Biochemist: The target is an SRPBCC family protein from a Chloroflexota bacterium: MHIVHVATVTDTFRSAPDRIYRVLKGVAEGHGGELEWAEVIDRTGDRLLCDFWTEIQLARGHSFRFRTRETVELDPPFQLHYRHRSGPSRGLAETISIGAASSGLARVTYRAFYASPRRPFSLLFAFFAKPVAHLFMRAHYRELRRSVERSR

The starting minibinder is: EVFDLDEDDEFYISIEDLKAMAKIVKSNNYENIDKVVDLLEKLAKRFKNNKFIKFLLSDIKSTKDPRQKKMLIDFLFFLLVASSDSADED

In silico complex, binder last:
């Protein structure tokens, strides 16, 4: 297997780390938001098998929903691990890590890697997927911020 | 419109062809996009009706904003690479 780094996307939130973890855990458990939601297919302890649905707005006013099947390993108190199990994104592995930053702040880091038995495919996947991953994660961070910073 | 990426039509493009198209896109700052789109449409005809790829190609051709067009092309290519990696296992 040839493992290639796809993207790292970090942001800072005015929230306690455990509140961020609970929101992200809730999304994986089917309590998701507007951009992405999940349907839990199976669960064994801290391991979930989920279908994630992501809505993408394309040109001409078309919107499309994409399903990806992923395992989610809940790694409390501050990490979640996602692995894409089938379809074109099979081999993509994602981790969200939550840490304390300065007082009252938390840092959330997304890391994505792609694995293929064929090195040229891993390299090409990472090349094209990196800007897409940054765009999608910036949108997800905006939604996460609304969830954790707008308690008032 | 709902697309199940796991179960919709798959198609294969050789790694050599993918590399050639990526070089065209990268080396010209996406200025030769129409040439790449035309080539992909010819290749897609060989693998029958992939509904999502057809819609994505149409959106790429009609989009005027260069930044948005670039992002759609990046999205298309990651799908092509991933699908070709999966299919090439045969």
């Amino acid at each position: 297997m040839h493992i290639v780094h796809v993207a790292t996307v970090t942001d800072t939130f005015r929230s306690a780390p455990d509140r961020i973890y609970r929101v992200l855990k809730g999304v994986a458990e089917g309590h998701g938001g507007e951009l992405e939601w999940a349907e839990v297919i199976d669960r064994t302890g801290d391991r979930l098998l989920c279908d994630f649905w992501t809505e993408i707005q394309l040109a001409r006013g078309h919107s499309f929903r994409f399903r990806t099947r992923e395992t989610v390993e809940l790694d409390p108190p501050f990490q979640l691990h996602y692995r894409h199990r089938s379809g074109p994104s099979r081999g993509l592995a994602e981790t969200i890590s939550i840490g304390a930053a300065s007082s009252g702040l938390a840092r959330v880091t997304y890391r994505a890697f792609y694995a293929s038995p064929r090195r040229p495919f891993s390299l090409l996947f990472a090349f094209f997927a990196k800007p897409v991953a940054h765009l999608f994660m910036r949108a997800h961070y905006r939604e996460l911020r609304r969830s954790v910073e707008r308690s008032r | 419109e709902v697309f199940d990426l796991d179960e919709d039509d798959e198609f294969y493009i050789s790694i050599e062809d993918l590399k050639a198209m990526a070089k065209i896109v990268k080396s010209n700052n996406y200025e030769n996009i129409d040439k790449v789109v035309d080539l992909l449409e010819k290749l897609a005809k060989r693998f029958k009706n992939n509904k999502f790829i057809k819609f994505l190609l149409s959106d790429i051709k009609s989009t005027k904003d260069p930044r948005q067009k670039k992002m759609l092309i990046d999205f298309l290519f990651f799908l092509l690479v991933a699908s070709s990696d999966s299919a090439d296992e045969d």

All structures and binding outcomes here are computer predictions, not measurements.

In trial 1, the binder takes phenylalanine 3 to valine and aspartate 74 to methionine. What happens?

Structural biologist: Phe3, in the binder's strand, rests against target Phe64 and makes a backbone hydrogen bond with Arg65. Asp74, in its fourth helix, touches target Pro131. The pair scores below the starting design. No reliable bound arrangement emerges, and neither mutation can be blamed individually.

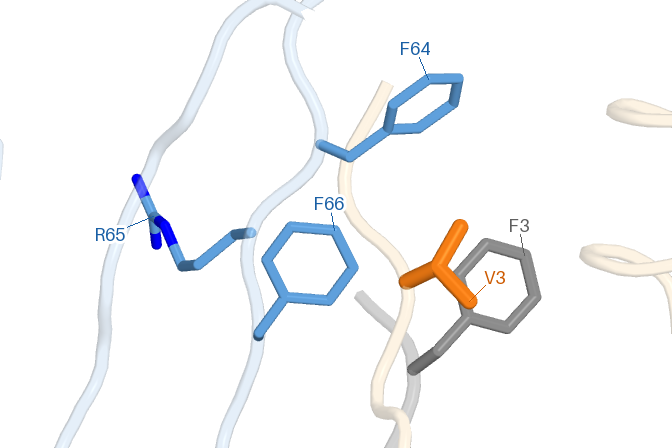
Phenylalanine 3 to valine beside target Phe64, Arg65 and Phe66, with the old side chain gray, the new one orange and target residues blue. Dashes in these pictures mark polar contacts in a single prediction; the description keeps to bonds found in a majority of the models.

Biochemist: What about tryptophan's larger ring, in phenylalanine 77 to tryptophan?

Structural biologist: Phe77, also in the fourth helix, lies against target Phe128. The mutation is computed to be unfavorable. The binder's placement becomes uncertain, perhaps because the bulkier ring fits poorly there.

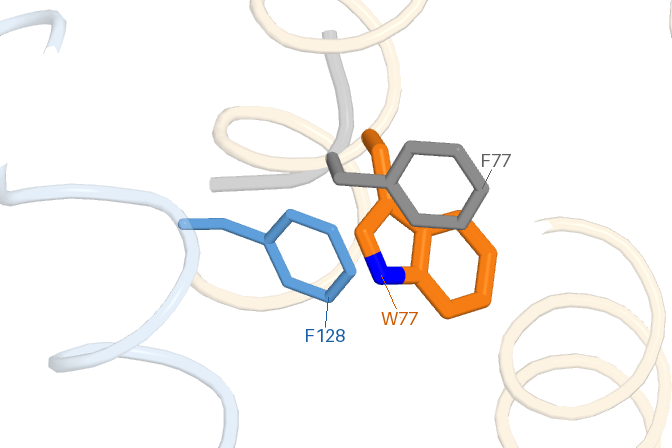
Phenylalanine 77 to tryptophan near target Phe128.

Biochemist: And aspartate 74 to isoleucine alone?

Structural biologist: This replaces the charge beside target Pro131 with a branched hydrocarbon. It scores below the starting design, which remains the current lead. Without a dependable model of the complex, I can only infer that added hydrophobicity doesn't suit this spot.

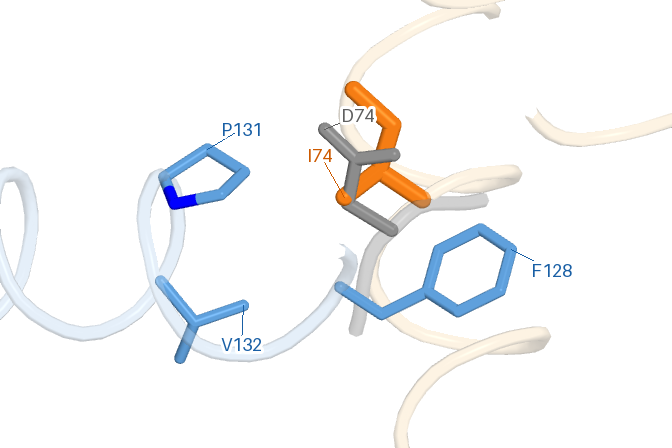
Aspartate 74 to isoleucine near target Phe128, Pro131 and Val132.

Biochemist: How do leucine 5 to tyrosine and phenylalanine 55 to tyrosine fare together?

Structural biologist: Leu5, just past the binder's strand, contacts target Phe66, while Phe55 in the third helix grazes target His62. The pair scores above the current lead and replaces it. Tyr5 keeps Phe66, reaches Pro88 and makes a backbone hydrogen bond with Arg65, whereas Tyr55 has no consistent target contact. Binder Asp4 gains a salt bridge to target Arg65, and binder Asp6 loses one to Arg67. Better strand pairing may explain the gain, though the mutations aren't separated.

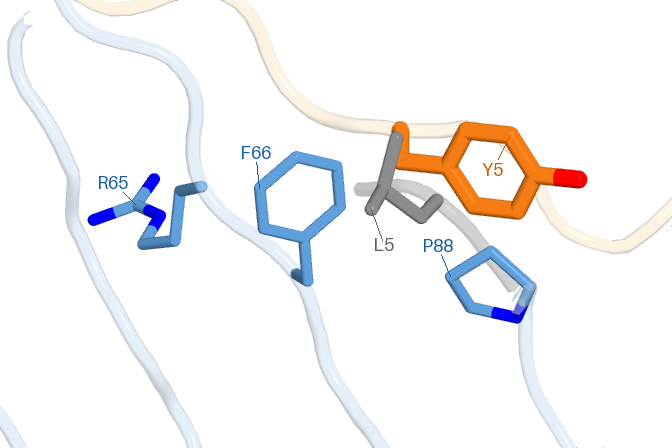
Leucine 5 to tyrosine near target Arg65, Phe66 and Pro88, with the old binder overlaid on the new pose.

Biochemist: What comes of phenylalanine 77 to valine with serine 84 to asparagine?

Structural biologist: Phe77 meets target Phe128. Ser84, farther along the same helix, touches target Phe121 and has a backbone hydrogen bond to Arg118. This variant falls below the current lead, with no trustworthy docking. Valine may be too short to reach Phe128, but the asparagine could also be responsible.

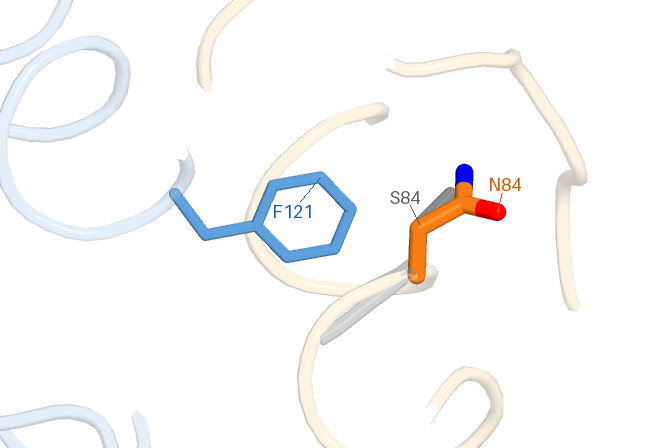
Serine 84 to asparagine near target Phe121.

Biochemist: Trial 6 is alanine 22 to phenylalanine. Does it matter?

Structural biologist: Ala22, in the first helix, only brushes target Leu124. The variant scores about level with the current lead and isn't kept. Phe22 settles against Leu124, but binder Ile24 and Val81 lose target Phe128, so the gains and losses may cancel.

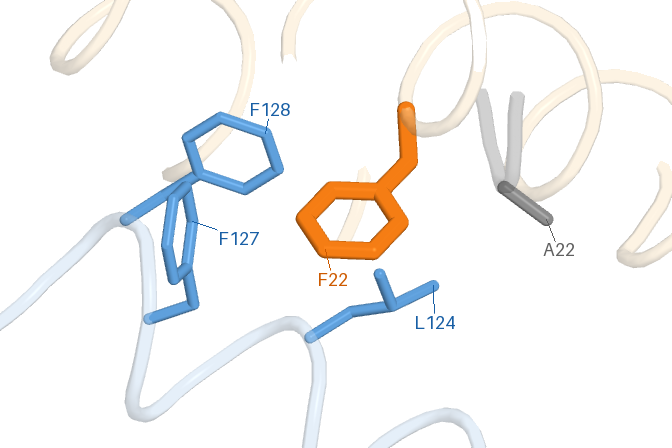
Alanine 22 to phenylalanine near target Leu124, Phe127 and Phe128, with the old binder overlaid on the new pose.

Biochemist: What about tyrosine 5 to leucine with phenylalanine 77 to tyrosine?

Structural biologist: Tyr5 engages target Arg65, Phe66 and Pro88, and Phe77 adjoins target Phe128. The combination is computed to be strongly unfavorable, and the binding geometry is unresolved. It reverses part of trial 4 and puts a hydroxyl by a hydrophobic contact, and either could be costly.

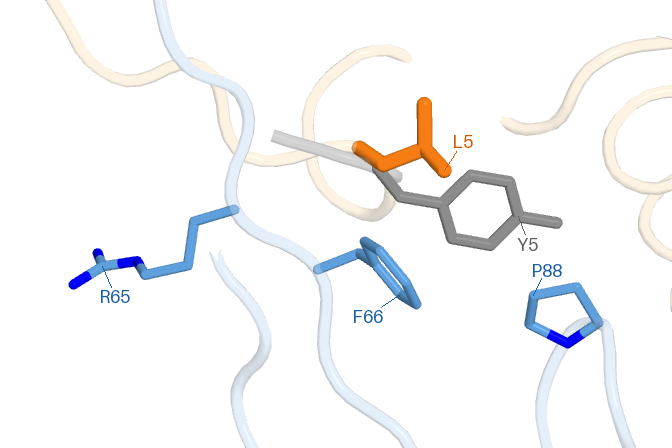
Tyrosine 5 to leucine near target Arg65, Phe66 and Pro88.

Biochemist: How does methionine 21 to proline do?

Structural biologist: Met21, in the first helix, leans on target Leu124. The result is essentially a tie, so the current lead stays. Pro21 makes no lasting target contact, and its neighbors rearrange: binder Ile15 takes over from Leu18 at target Phe121, and binder Lys26 from Val25 at target Phe127. Proline usually disrupts helices, so this region may have several comparable ways to sit.

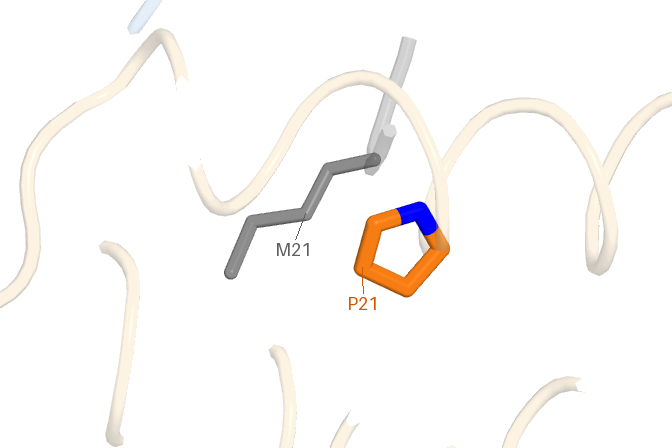
Methionine 21 to proline, with the old binder overlaid on the new pose and no target residue close enough to draw.

Biochemist: And tyrosine 30 to isoleucine with phenylalanine 75 to threonine?

Structural biologist: Tyr30, in a loop, skims target Phe127 and Phe128. Phe75, in the fourth helix, nestles among target Leu58, Phe66, Val132 and Phe136. Together they score below the current lead, and the complex can't be modelled with confidence. A small polar threonine probably leaves that hydrophobic cluster underfilled, though position 30 may contribute.

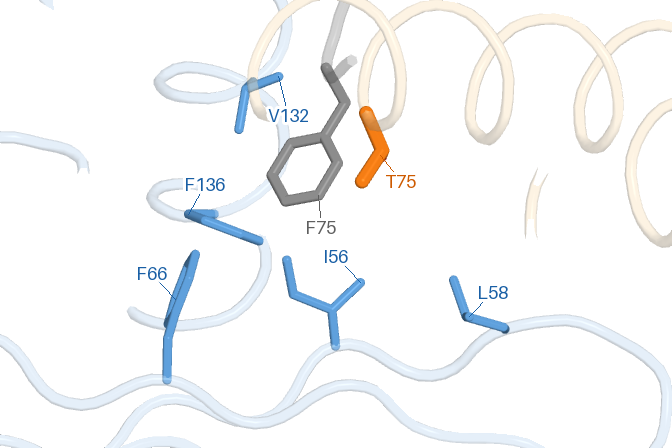
Phenylalanine 75 to threonine among target Ile56, Leu58, Phe66, Val132 and Phe136.

Biochemist: Trial 10 combines leucine 72 to tyrosine and phenylalanine 78 to methionine. What is predicted?

Structural biologist: Both are in the fourth helix, Leu72 against target Leu58, and Phe78 against target Phe125, Phe128 and Ala129. The pair scores far above the current lead and is carried forward. Met78 keeps those partners and adds Val132, while Tyr72 has no persistent target contact. In the third helix, binder Lys51, Phe52 and Tyr55 now meet target Phe64, Leu58 and His62, respectively. Flexible methionine may let the binder seat better, but the credit belongs to the pair.

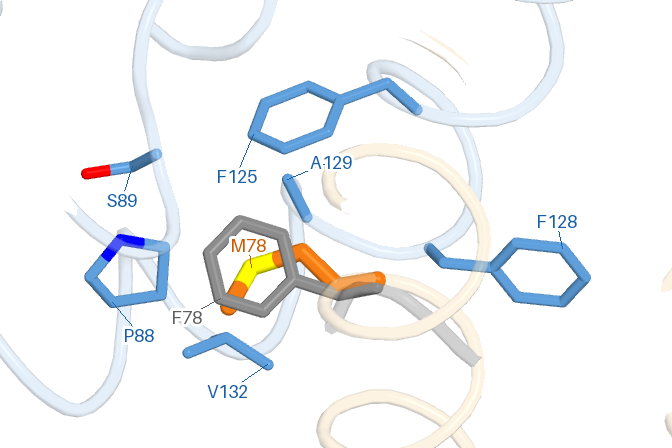
Phenylalanine 78 to methionine near target Pro88, Ser89, Phe125, Phe128, Ala129 and Val132.

Biochemist: What does serine 84 to arginine do?

Structural biologist: In the current lead, Ser84 makes a backbone hydrogen bond to target Arg118. The mutation is computed to be unfavorable. Arg84 lies against target Phe121, and the hydrogen bond is gone. A larger residue may disturb this end of the helix, which would also fit the asparagine variant, and a positive charge near Arg118 could add repulsion.

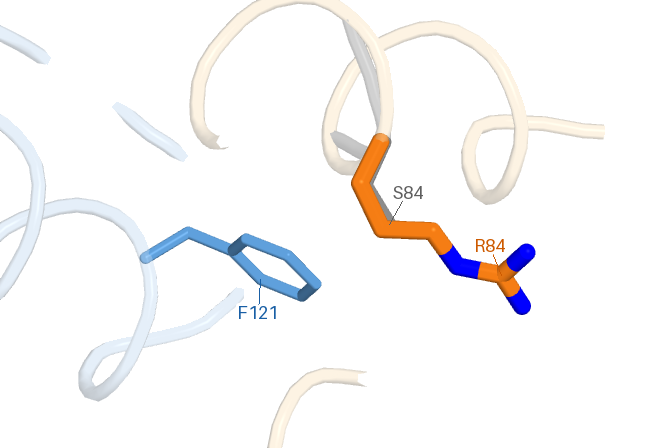
Serine 84 to arginine near target Phe121.

Biochemist: And phenylalanine 3 to methionine?

Structural biologist: Phe3 now touches target His62 and Phe64, with backbone hydrogen bonds to Ser63 and Arg65. The variant scores above the current lead and takes its place. Met3 keeps all those interactions, so its own contacts don't explain the gain. Nearby, binder Val2 reaches target Glu55 and binder Glu7 forms a salt bridge with target Arg67, so a flexible side chain may help the strand settle.

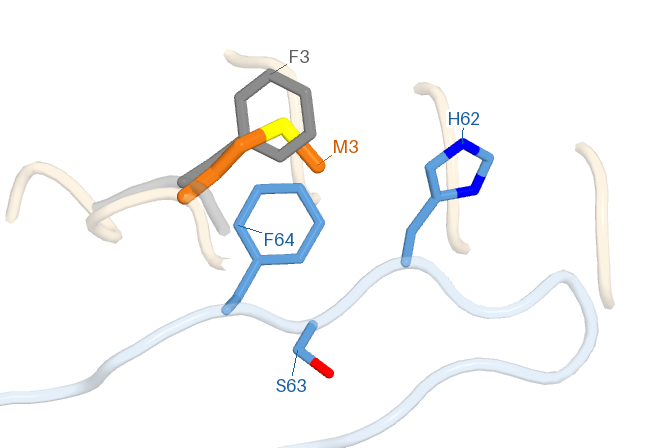
Phenylalanine 3 to methionine near target His62, Ser63 and Phe64.

Biochemist: How about aspartate 74 to phenylalanine with aspartate 85 to leucine?

Structural biologist: Asp74 touches target Phe128 and Pro131. Asp85, late in the fourth helix, hydrogen-bonds to target Tyr114, Ser116 and Arg118, forms a salt bridge with Arg118 and contacts Phe121. This design scores far below the current lead. Phe74 adds target Phe127, and Leu85 keeps its neighbors but none of the polar bonds. Binder Asp59 and Ser62 also lose target Arg60. Either mutation could account for the drop.

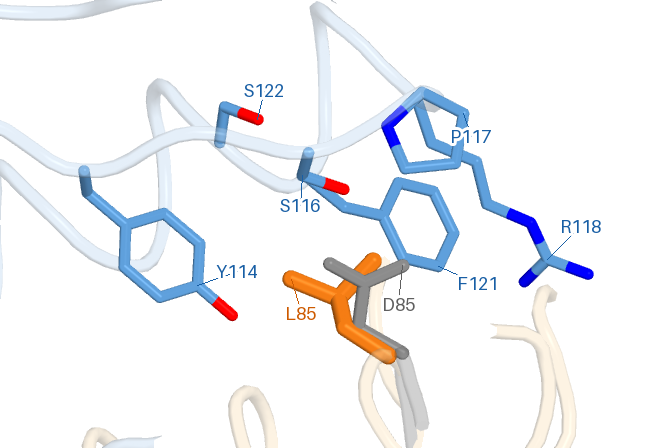
Aspartate 85 to leucine near target Tyr114, Ser116, Pro117, Arg118, Phe121 and Ser122.

Biochemist: What about aspartate 74 to phenylalanine by itself?

Structural biologist: Only the aspartate beside target Phe128 and Pro131 changes. That is computed to be strongly unfavorable, so this mutation could explain the previous result without help. The ring again adds Phe127, while binder Ser62 loses its hydrogen bond to target Arg60 and binder Val2 loses target Ser63. The local contacts don't explain so large a drop, but it fits the other hydrophobic replacements at 74.

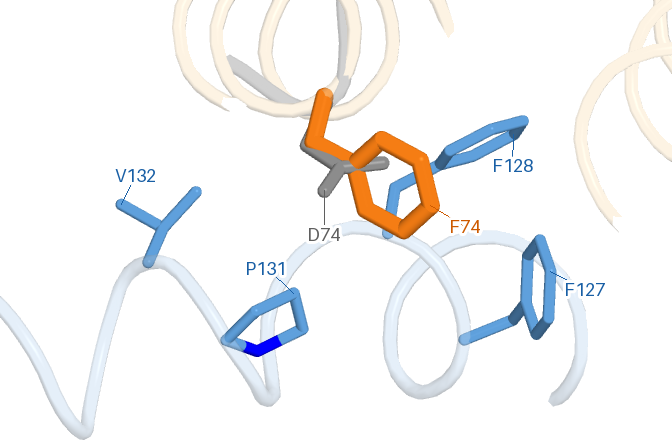
Aspartate 74 to phenylalanine near target Phe127, Phe128, Pro131 and Val132.

Biochemist: And aspartate 74 to phenylalanine with alanine 82 to asparagine?

Structural biologist: Besides Asp74 at target Phe128 and Pro131, this alters Ala82, which sits against target Phe125. The pair lands far below the current lead. Phe74 now meets target Phe125, Phe128, Ala129 and Val132, and Asn82 moves to target Pro88, suggesting a displaced helix. Since Phe74 alone is so costly, the asparagine's effect is unclear.

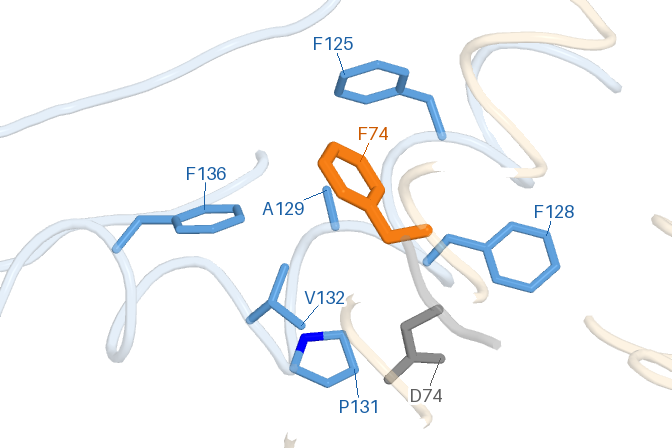
Aspartate 74 to phenylalanine near target Phe125, Phe128, Ala129, Pro131, Val132 and Phe136.

Biochemist: What happens with aspartate 85 to glutamine?

Structural biologist: Asp85 bonds to target Tyr114, Ser116 and Arg118 and touches Phe121. Glutamine scores below it, leaving the current lead unchanged. Gln85 retains only the hydrogen bond to Tyr114. Polarity alone seems insufficient, and the site probably needs a short, negatively charged side chain.

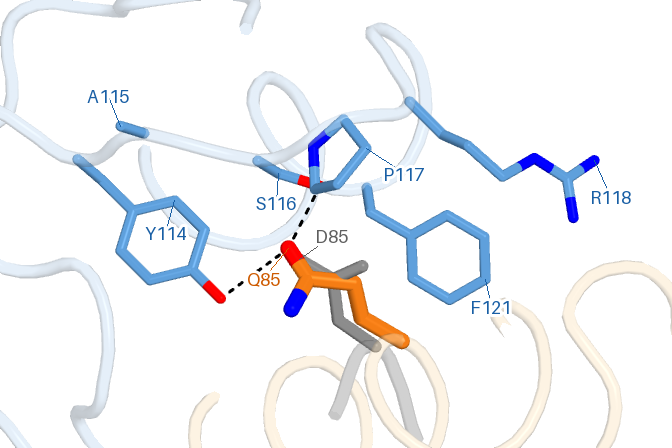
Aspartate 85 to glutamine near target Tyr114, Ala115, Ser116, Pro117, Arg118 and Phe121.

Biochemist: Which design is best overall?

Structural biologist: The one from trial 12, carrying Met3, Tyr5, Tyr55, Tyr72 and Met78. It scores far above the start, with a confidently predicted interface.

Its sequence is: EVMDYDEDDEFYISIEDLKAMAKIVKSNNYENIDKVVDLLEKLAKRFKNNKFIKYLLSDIKSTKDPRQKKMYIDFLFMLLVASSDSADED

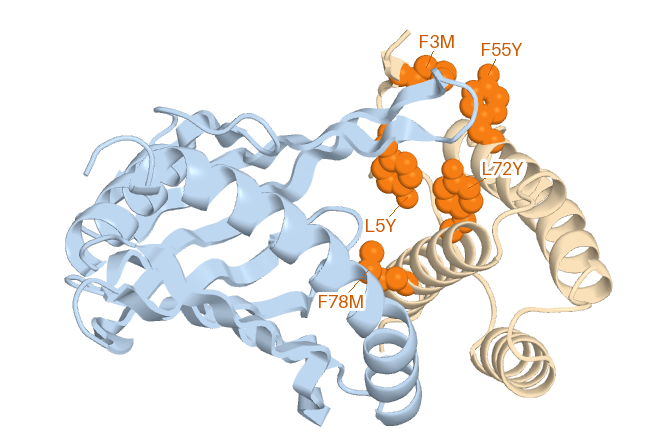
The final complex, with the target pale blue, the binder pale orange and side chains that differ from the start as orange spheres.

Biochemist: So what does this target want from a binder?

Structural biologist: The predictions favor a short strand paired with target Ser63 and Arg65, with flexible methionine at binder position 3 and, less certainly, tyrosine at 5. Binder Asp4 and Glu7 complement target Arg65 and Arg67, while binder Ser58, Asp59 and Ser62 engage target Arg60.

They also favor a helix presenting hydrophobic side chains to the target's Phe121 to Leu135 stretch: Met71, Phe75, Phe77, Met78 and Val81. Of these, Met78 arrives only alongside Tyr72, and Phe75 is replaced only in a pair. Every variant replacing Phe77 scores lower. Near the helix's end, the preference is for small Ser84, and for Asp85 bonded to target Tyr114, Ser116 and Arg118.

The predictions argue against removing that charge at 85, enlarging 84, or making Asp74 hydrophobic, even though its target neighbors are. Positions 21 and 22 appear tolerant, with no gain from the mutations tried.